Biochemist: The target is a putative glutathione-dependent formaldehyde-activating enzyme from Halomonas elongata: MLLEGSCHCGAVRFRVVSPHPYPFNRCYCSICRKTAGGGGYAINLSGDADTLVVHGAEHTSIYQAEIDGLTSPGERHFCSRCASALWVFDPRWPELVHPFASAIDSDLPRPPERVHLMLENKPDWVEIESREQDRCFAGYPDESIAEWHARLGLEEG

The starting design is a 92-residue minibinder: GMESIYRELARDYMRELEELLREAREAGYDAMAELIEALIEAIRRGDREAFGEAFRELYIFLTDPAPFGEKMPFSDPFKRLKRIFRRVLAKQ

A model of the two together, with the target as the first chain:
Amino acid sequence: MLLEGSCHCGAVRFRVVSPHPYPFNRCYCSICRKTAGGGGYAINLSGDADTLVVHGAEHTSIYQAEIDGLTSPGERHFCSRCASALWVFDPRWPELVHPFASAIDSDLPRPPERVHLMLENKPDWVEIESREQDRCFAGYPDESIAEWHARLGLEEG
Amino acid sequence: GMESIYRELARDYMRELEELLREAREAGYDAMAELIEALIEAIRRGDREAFGEAFRELYIFLTDPAPFGEKMPFSDPFKRLKRIFRRVLAKQ
Repeated sequence: MLLEGSCHCGAVRFRVVSPHPYPFNRCYCSICRKTAGGGGYAINLSGDADTLVVHGAEHTSIYQAEIDGLTSPGERHFCSRCASALWVFDPRWPELVHPFASAIDSDLPRPPERVHLMLENKPDWVEIESREQDRCFAGYPDESIAEWHARLGLEEG
Repeated sequence: GMESIYRELARDYMRELEELLREAREAGYDAMAELIEALIEAIRRGDREAFGEAFRELYIFLTDPAPFGEKMPFSDPFKRLKRIFRRVLAKQ
């Protein structure tokens, strides 16, 4: 599926092909909560890094999380003009890029179940609106994005 | 610093690190197992440069993982290792 995204101010626009377009995982970790600026979580998609096309790349900046004095190699790309969170690129997985679902302008498919992860980092004021089929994890889930899609037969070409 | 982290892990935690390596392998957590093994081998060789690289990489793996291409354990071994590292860092 071709995903099309942008920042709020329009200075950055991008396209990426994703075989795994379902916005199913909600990460409540402190990095996602603070850098995404939303309701206490972020939704990361998966895409083929080789298909990423960016317009206005000169208006992007990169944040690498600082954790107890150590710098994460994960690159959180955002618009330097409007602060919109756009995608994560992590050189540990150079074939992948992870757009934030919040940056996608094209239609996203509806996930039949959701996964709530990193709940140990969730502040008390953030409430989980889980459904009966949803799965909840204090830490990391037991499936990758690819494995979740494969298990449910939701992979797309 | 990194030398004091090295000495504390080498002195007080080698048995637990070896147990966690075994548990990670048995559970199929290959990326975690490779990182723990690199840490243990750096300690055994006395290789401080390799130790610093392995510790940094493993701690980031435990605290800012990319869930996007890797199966992540929900289990107790992951939490135990994270607690050890946080405790050792808190003494710095």

Where does it sit?

Structural biologist: On a loop-rich surface that includes target I67, L70, W93 and Y140. All structures here are modeled, and the effects on binding are estimates without experimental testing.

Biochemist: What does the binder mutant D30R/Y59H/E70H/P73Y do?

Structural biologist: Predicted affinity decreases. Binder Y59 originally hydrogen-bonds to target D68 and leans on L70. The mutant cannot be placed reliably, so contacts offer no explanation. The starting design remains the parent.

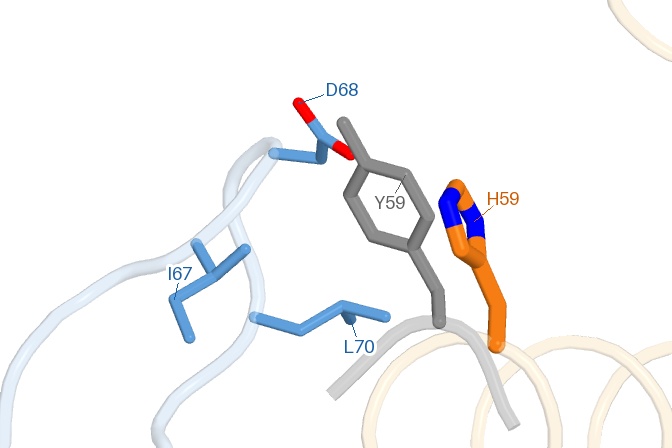
Y59H, with the old side chain gray, the new one orange, and target I67, D68 and L70 blue. Throughout, dashed lines are the polar contacts of just the one model drawn; the text goes by what most predictions agree on, which may be fewer bonds.

Biochemist: And T63V/P67V/E70H/P73Y?

Structural biologist: Predicted binding is stronger, making this the parent. As the pose shifts, glancing contacts give way to packing: V67 against target H98, H70 against target W93, and Y73 against target Y140. V63 only grazes target I67. Pairing rings may help, but no swap is isolated.

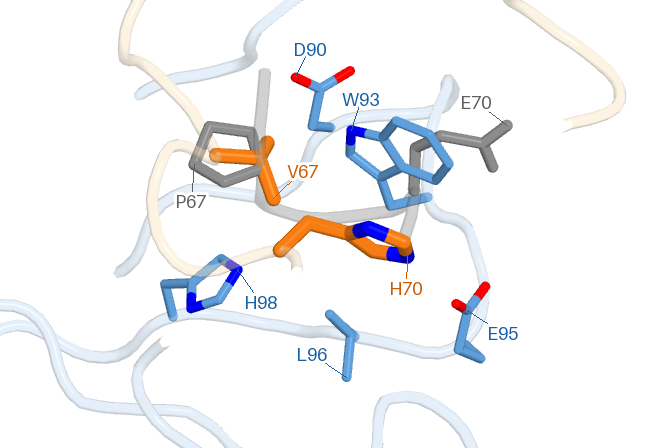
P67V/E70H near target W93 and H98, with the old binder overlaid on the new pose.

Biochemist: What about D64A/H70Y/F74P/I84M?

Structural biologist: Predicted binding weakens. In a different pose, A64 lacks aspartate's hydrogen bond to target S72 and salt bridge to R92, and P74 abandons target residues 141–144. These losses may outweigh Y70's new hydrogen bond to target H98. M84 makes no lasting contact.

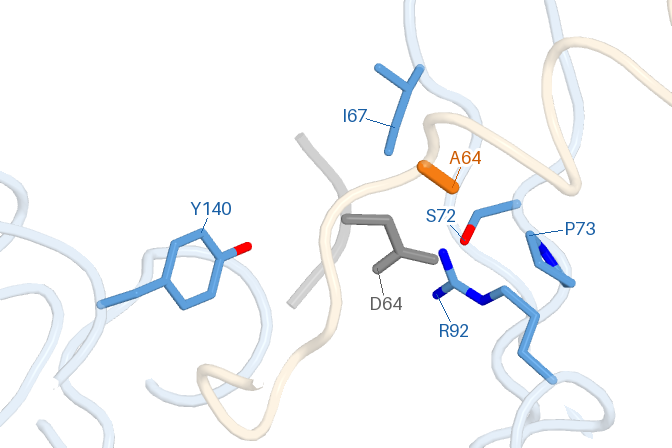
D64A beside target S72, P73 and R92.

Biochemist: L35Y alone?

Structural biologist: It lowers predicted affinity. Leucine has no stable partner, and tyrosine merely brushes target R92. Other contacts rearrange without clearly explaining the drop.

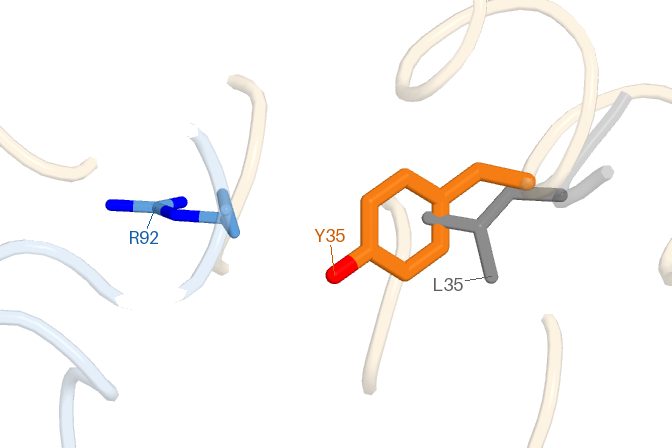
L35Y near target R92.

Biochemist: How about A31V/L35Y/Y59H/G69L?

Structural biologist: Predicted affinity increases greatly, and all four swaps carry forward. Where glycine made little contact, L69 nestles against target N44, V88 and H98, with a backbone hydrogen bond to H98. V31 newly reaches target R92 and W93, Y35 hydrogen-bonds to that arginine, and H59 preserves the bond to target D68. Added nonpolar packing plausibly helps, though the swaps act together.

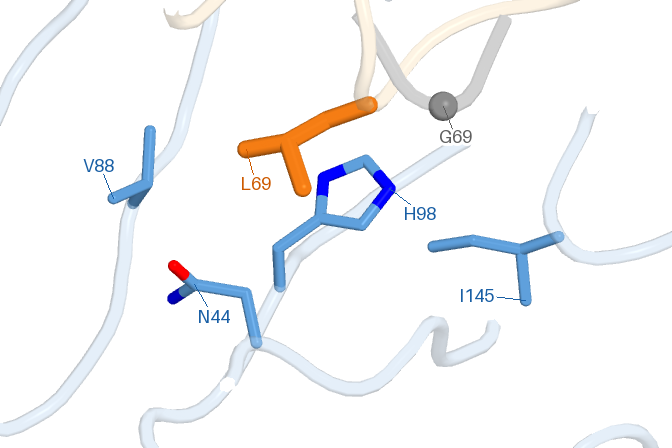
G69L among target N44, V88 and H98.

Biochemist: D30R by itself?

Structural biologist: Predicted binding is essentially unchanged, so the parent stays. Arginine adds a hydrogen bond to the backbone of target R92, where aspartate had no partner, without evident benefit.

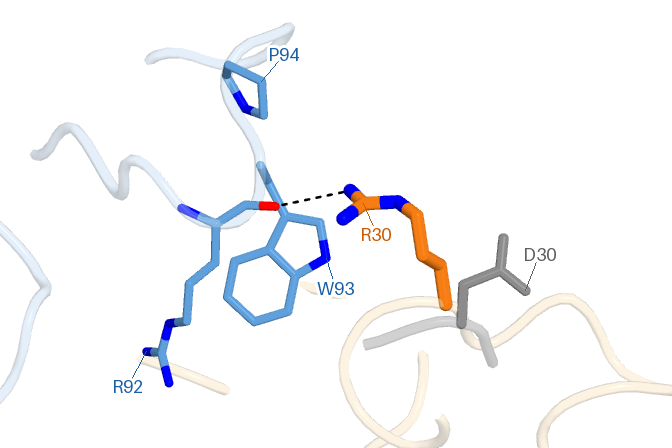
D30R near target R92, W93 and P94.

Biochemist: What does D64L do?

Structural biologist: Predicted binding is far weaker. Leucine lies along target I67, L70, T71 and S72 but loses the hydrogen bond to S72. The pose shifts, and binder Y35 loses its bond to target R92. Aspartate's small polar group probably helps position the binder.

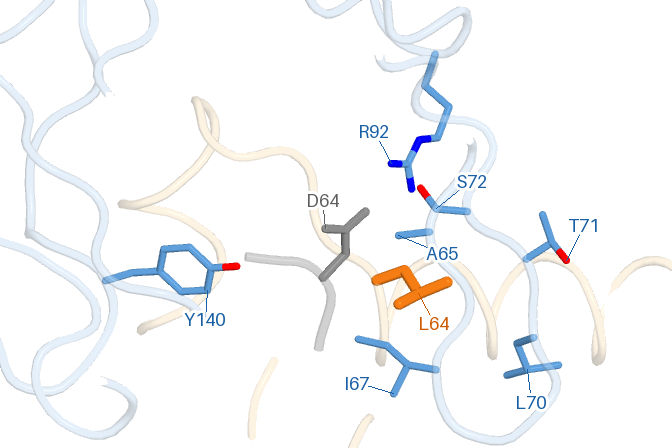
D64L beside target I67, L70 and S72.

Biochemist: And Y35R/R56N/F68P/M72G?

Structural biologist: Predicted affinity falls. Binder F68 spans target N25, C27, L117, Y140 and P141, whereas proline retains only Y140. R35 forfeits the hydrogen bond to target R92 and brings a like charge near it. Either change could hurt.

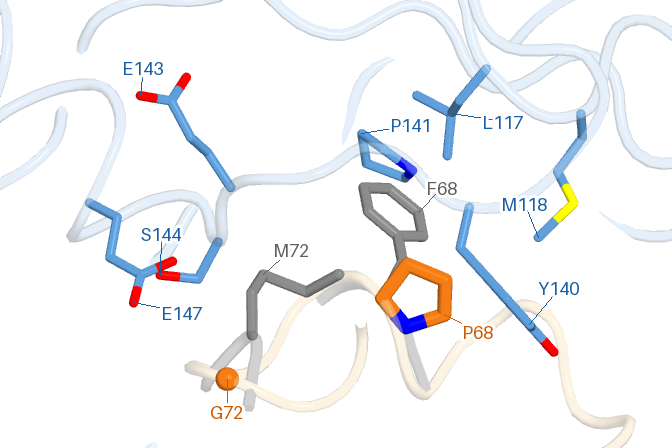
F68P/M72G near target L117, Y140 and E147.

Biochemist: What about Y35M/H59N/F68Y/H70V?

Structural biologist: Predicted binding is weaker. Y68 keeps most of phenylalanine's contacts, and V70 still meets target W93. However, M35 and N59 give up hydrogen bonds to target R92 and D68, a possible cause.

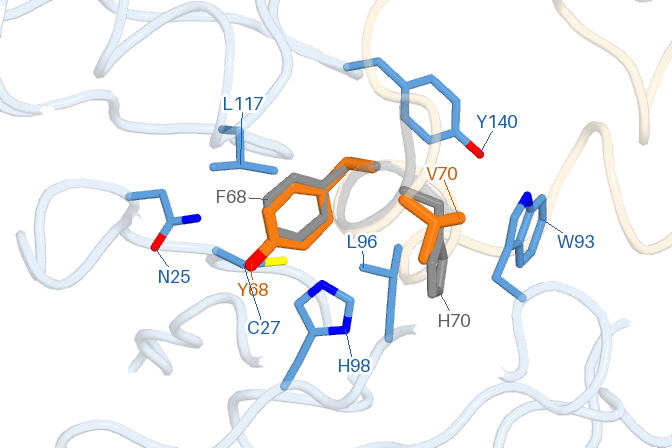
F68Y/H70V among target N25, C27, W93 and L96.

Biochemist: L69A alone?

Structural biologist: Predicted affinity decreases sharply. Alanine rests against target W93, losing leucine's contacts with N44, V88 and H98. This single swap suggests that filling that space with a larger nonpolar side chain matters.

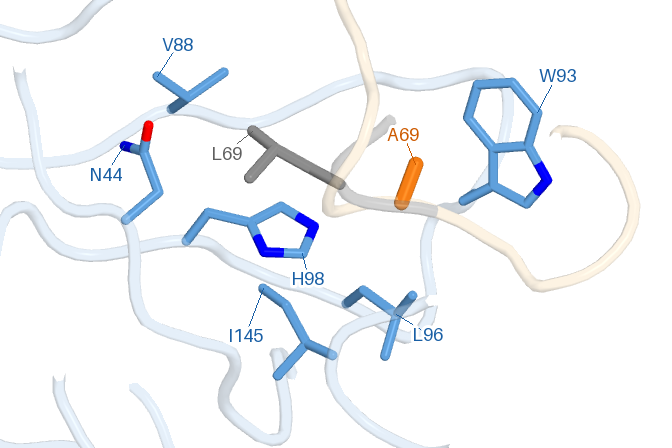
L69A among target N44, V88, W93 and H98.

Biochemist: How does H59Y/V63T/H70E/M72Q fare?

Structural biologist: Predicted binding weakens. Y59 still bonds to target D68, and E70 trades histidine's packing against target H98 for a hydrogen bond. Elsewhere, binder I60 and P65 lose target I67 and M118 respectively, which may contribute.

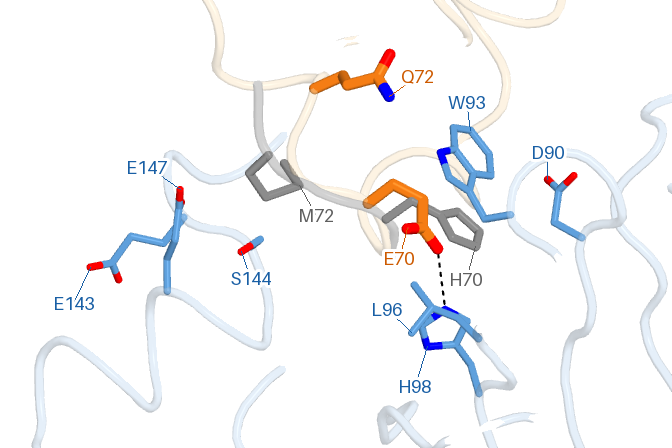
H70E/M72Q near target W93 and H98.

Biochemist: And R56M/H59V/F61E/L69T?

Structural biologist: Predicted binding is much weaker. The replaced residues touched target L70, D68, W93 and the patch around V88. Making positions 61 and 69 polar might spoil that packing, but there is no dependable pose to inspect.

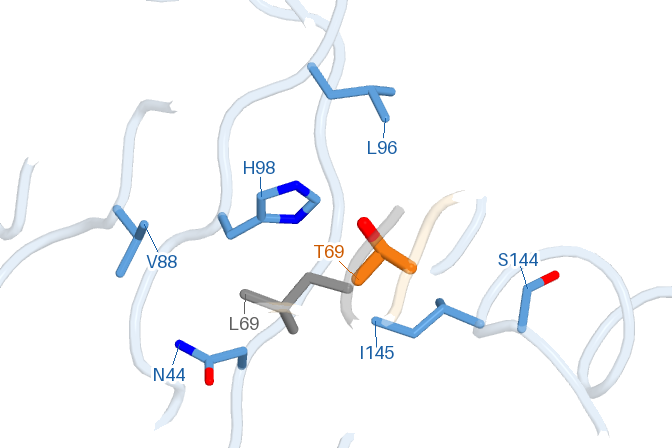
L69T near target N44, V88 and H98.

Biochemist: What about K71G?

Structural biologist: Predicted affinity increases, and this becomes the parent. Both residues merely skim target S144, so contacts don't explain it. Glycine may let the binder's loop turn more easily.

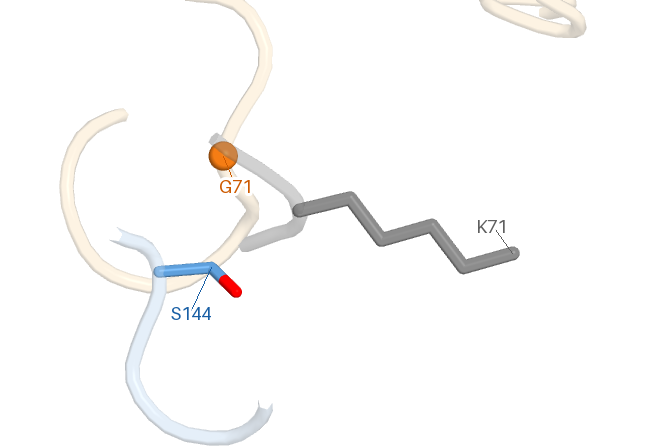
K71G beside target S144.

Biochemist: M72Q by itself?

Structural biologist: Predicted affinity holds about level, and the parent stays. Glutamine loses methionine's contact with target W93, while binder Y73 leaves target Y140 and P141 for that tryptophan, perhaps compensating.

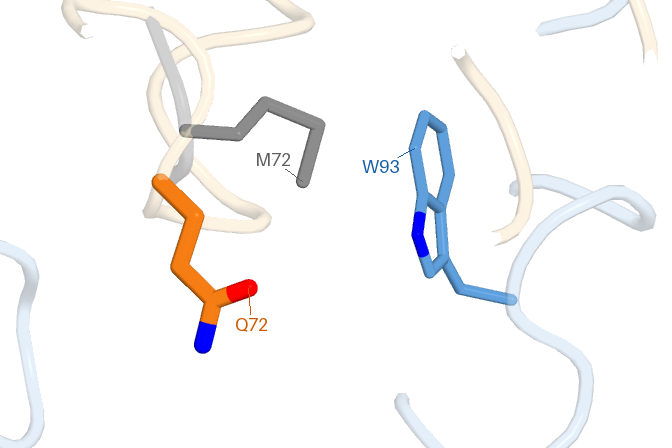
M72Q beside target W93.

Biochemist: How about R56N/A66I/F68A/M72Q?

Structural biologist: Predicted binding hardly changes, so none is kept. A68 retains only target Y140 among the ring's partners. However, I66 presses against target G74 and V88, where alanine just grazed R76, and this may offset the loss.

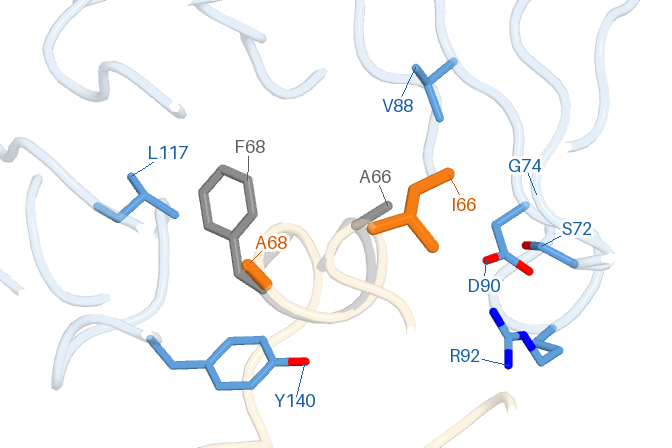
F68A/A66I near target G74, V88 and Y140.

Biochemist: And R56D/H59Y/F68P/F74P?

Structural biologist: Predicted affinity decreases. D56 and Y59 maintain the old contacts, but P68 keeps only target Y140, and P74 loses target E143. Prolines offer less surface than phenylalanines and constrain the backbone, either of which might matter.

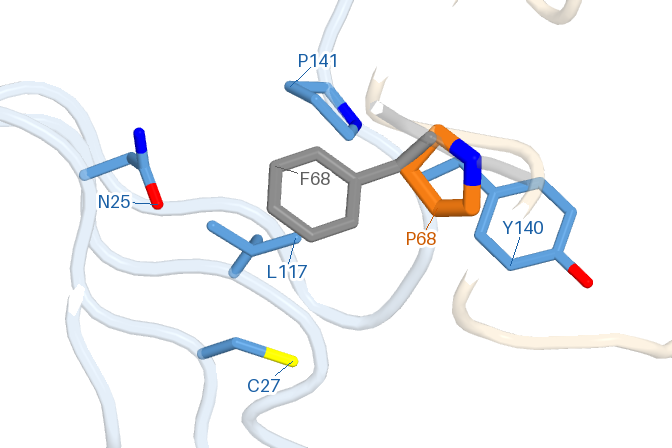
F68P among target C27, L117 and Y140.

Biochemist: What does R56D/A66D/H70W/Y73L do?

Structural biologist: It weakens predicted binding. D66 gains a salt bridge to target R76, and W70 spreads beyond target W93 to V88, L96 and H98. Yet L73 loses target Y140, P141 and E143, and binder F68 slips off target C27 and Y140. Those losses may outweigh the gains.

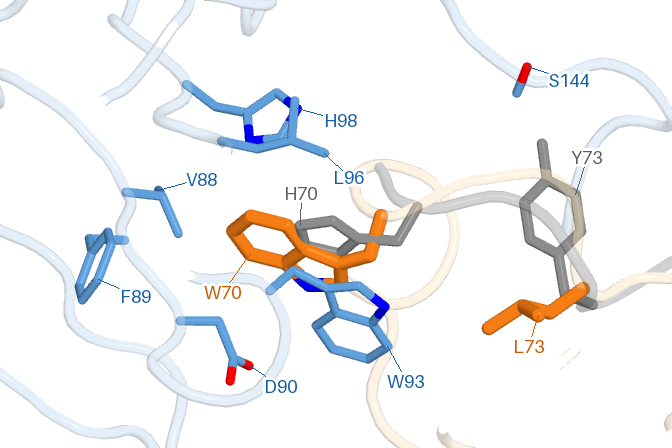
H70W/Y73L near target V88, W93 and H98.

Biochemist: And Y35M/R56I/F68Q/M72V?

Structural biologist: Predicted affinity drops. M35 touches target R92 without tyrosine's hydrogen bond, Q68 loses target N25, C27 and P141, and V72 no longer reaches target W93. The cost may be shared.

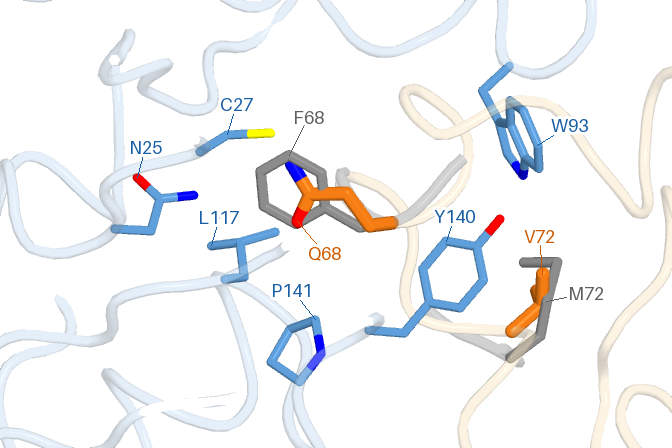
F68Q/M72V near target W93, L117 and Y140.

Biochemist: Which design comes out best overall?

Structural biologist: The one carrying A31V/L35Y/Y59H/T63V/P67V/G69L/E70H/K71G/P73Y, with a confidently modeled interface and far stronger predicted binding than the start: GMESIYRELARDYMRELEELLREAREAGYDVMAEYIEALIEAIRRGDREAFGEAFRELHIFLVDPAVFLHGMYFSDPFKRLKRIFRRVLAKQ

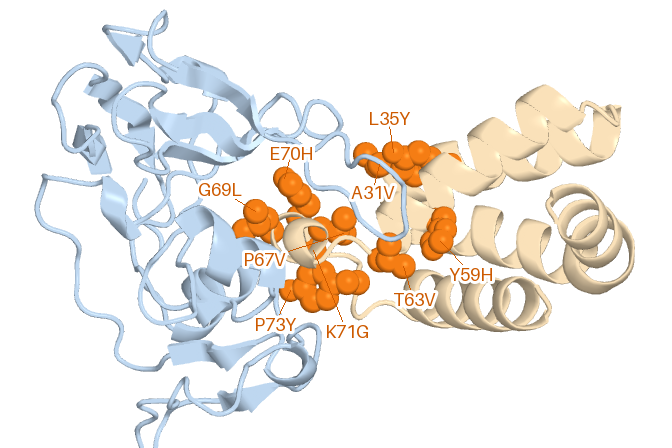
The final complex, with the target pale blue, the binder pale orange, and side chains changed from the start as orange spheres.

Biochemist: So what does this target want from a binder?

Structural biologist: The predictions most clearly favor a substantial nonpolar side chain, leucine, at binder position 69 against target N44 and H98; aspartate at 64, bonding to target S72; and glycine in the loop at 71.

Grouped swaps suggest V31 with a hydrogen-bonding Y35 at target R92, a hydrogen-bond donor at 59 for target D68, histidine at 70 against target W93, and aromatic rings at 68 and 73 around target Y140. Tyrosine at 35 is unfavorable when added alone, and losing the ring at 68 is tolerated in a mutant that also adds I66.

The predictions disfavor shrinking 69, making 64 nonpolar, and combinations that put proline at 68 or 74. Extra hydrogen bonds or salt bridges do not reliably raise predicted affinity, especially when existing packing is lost.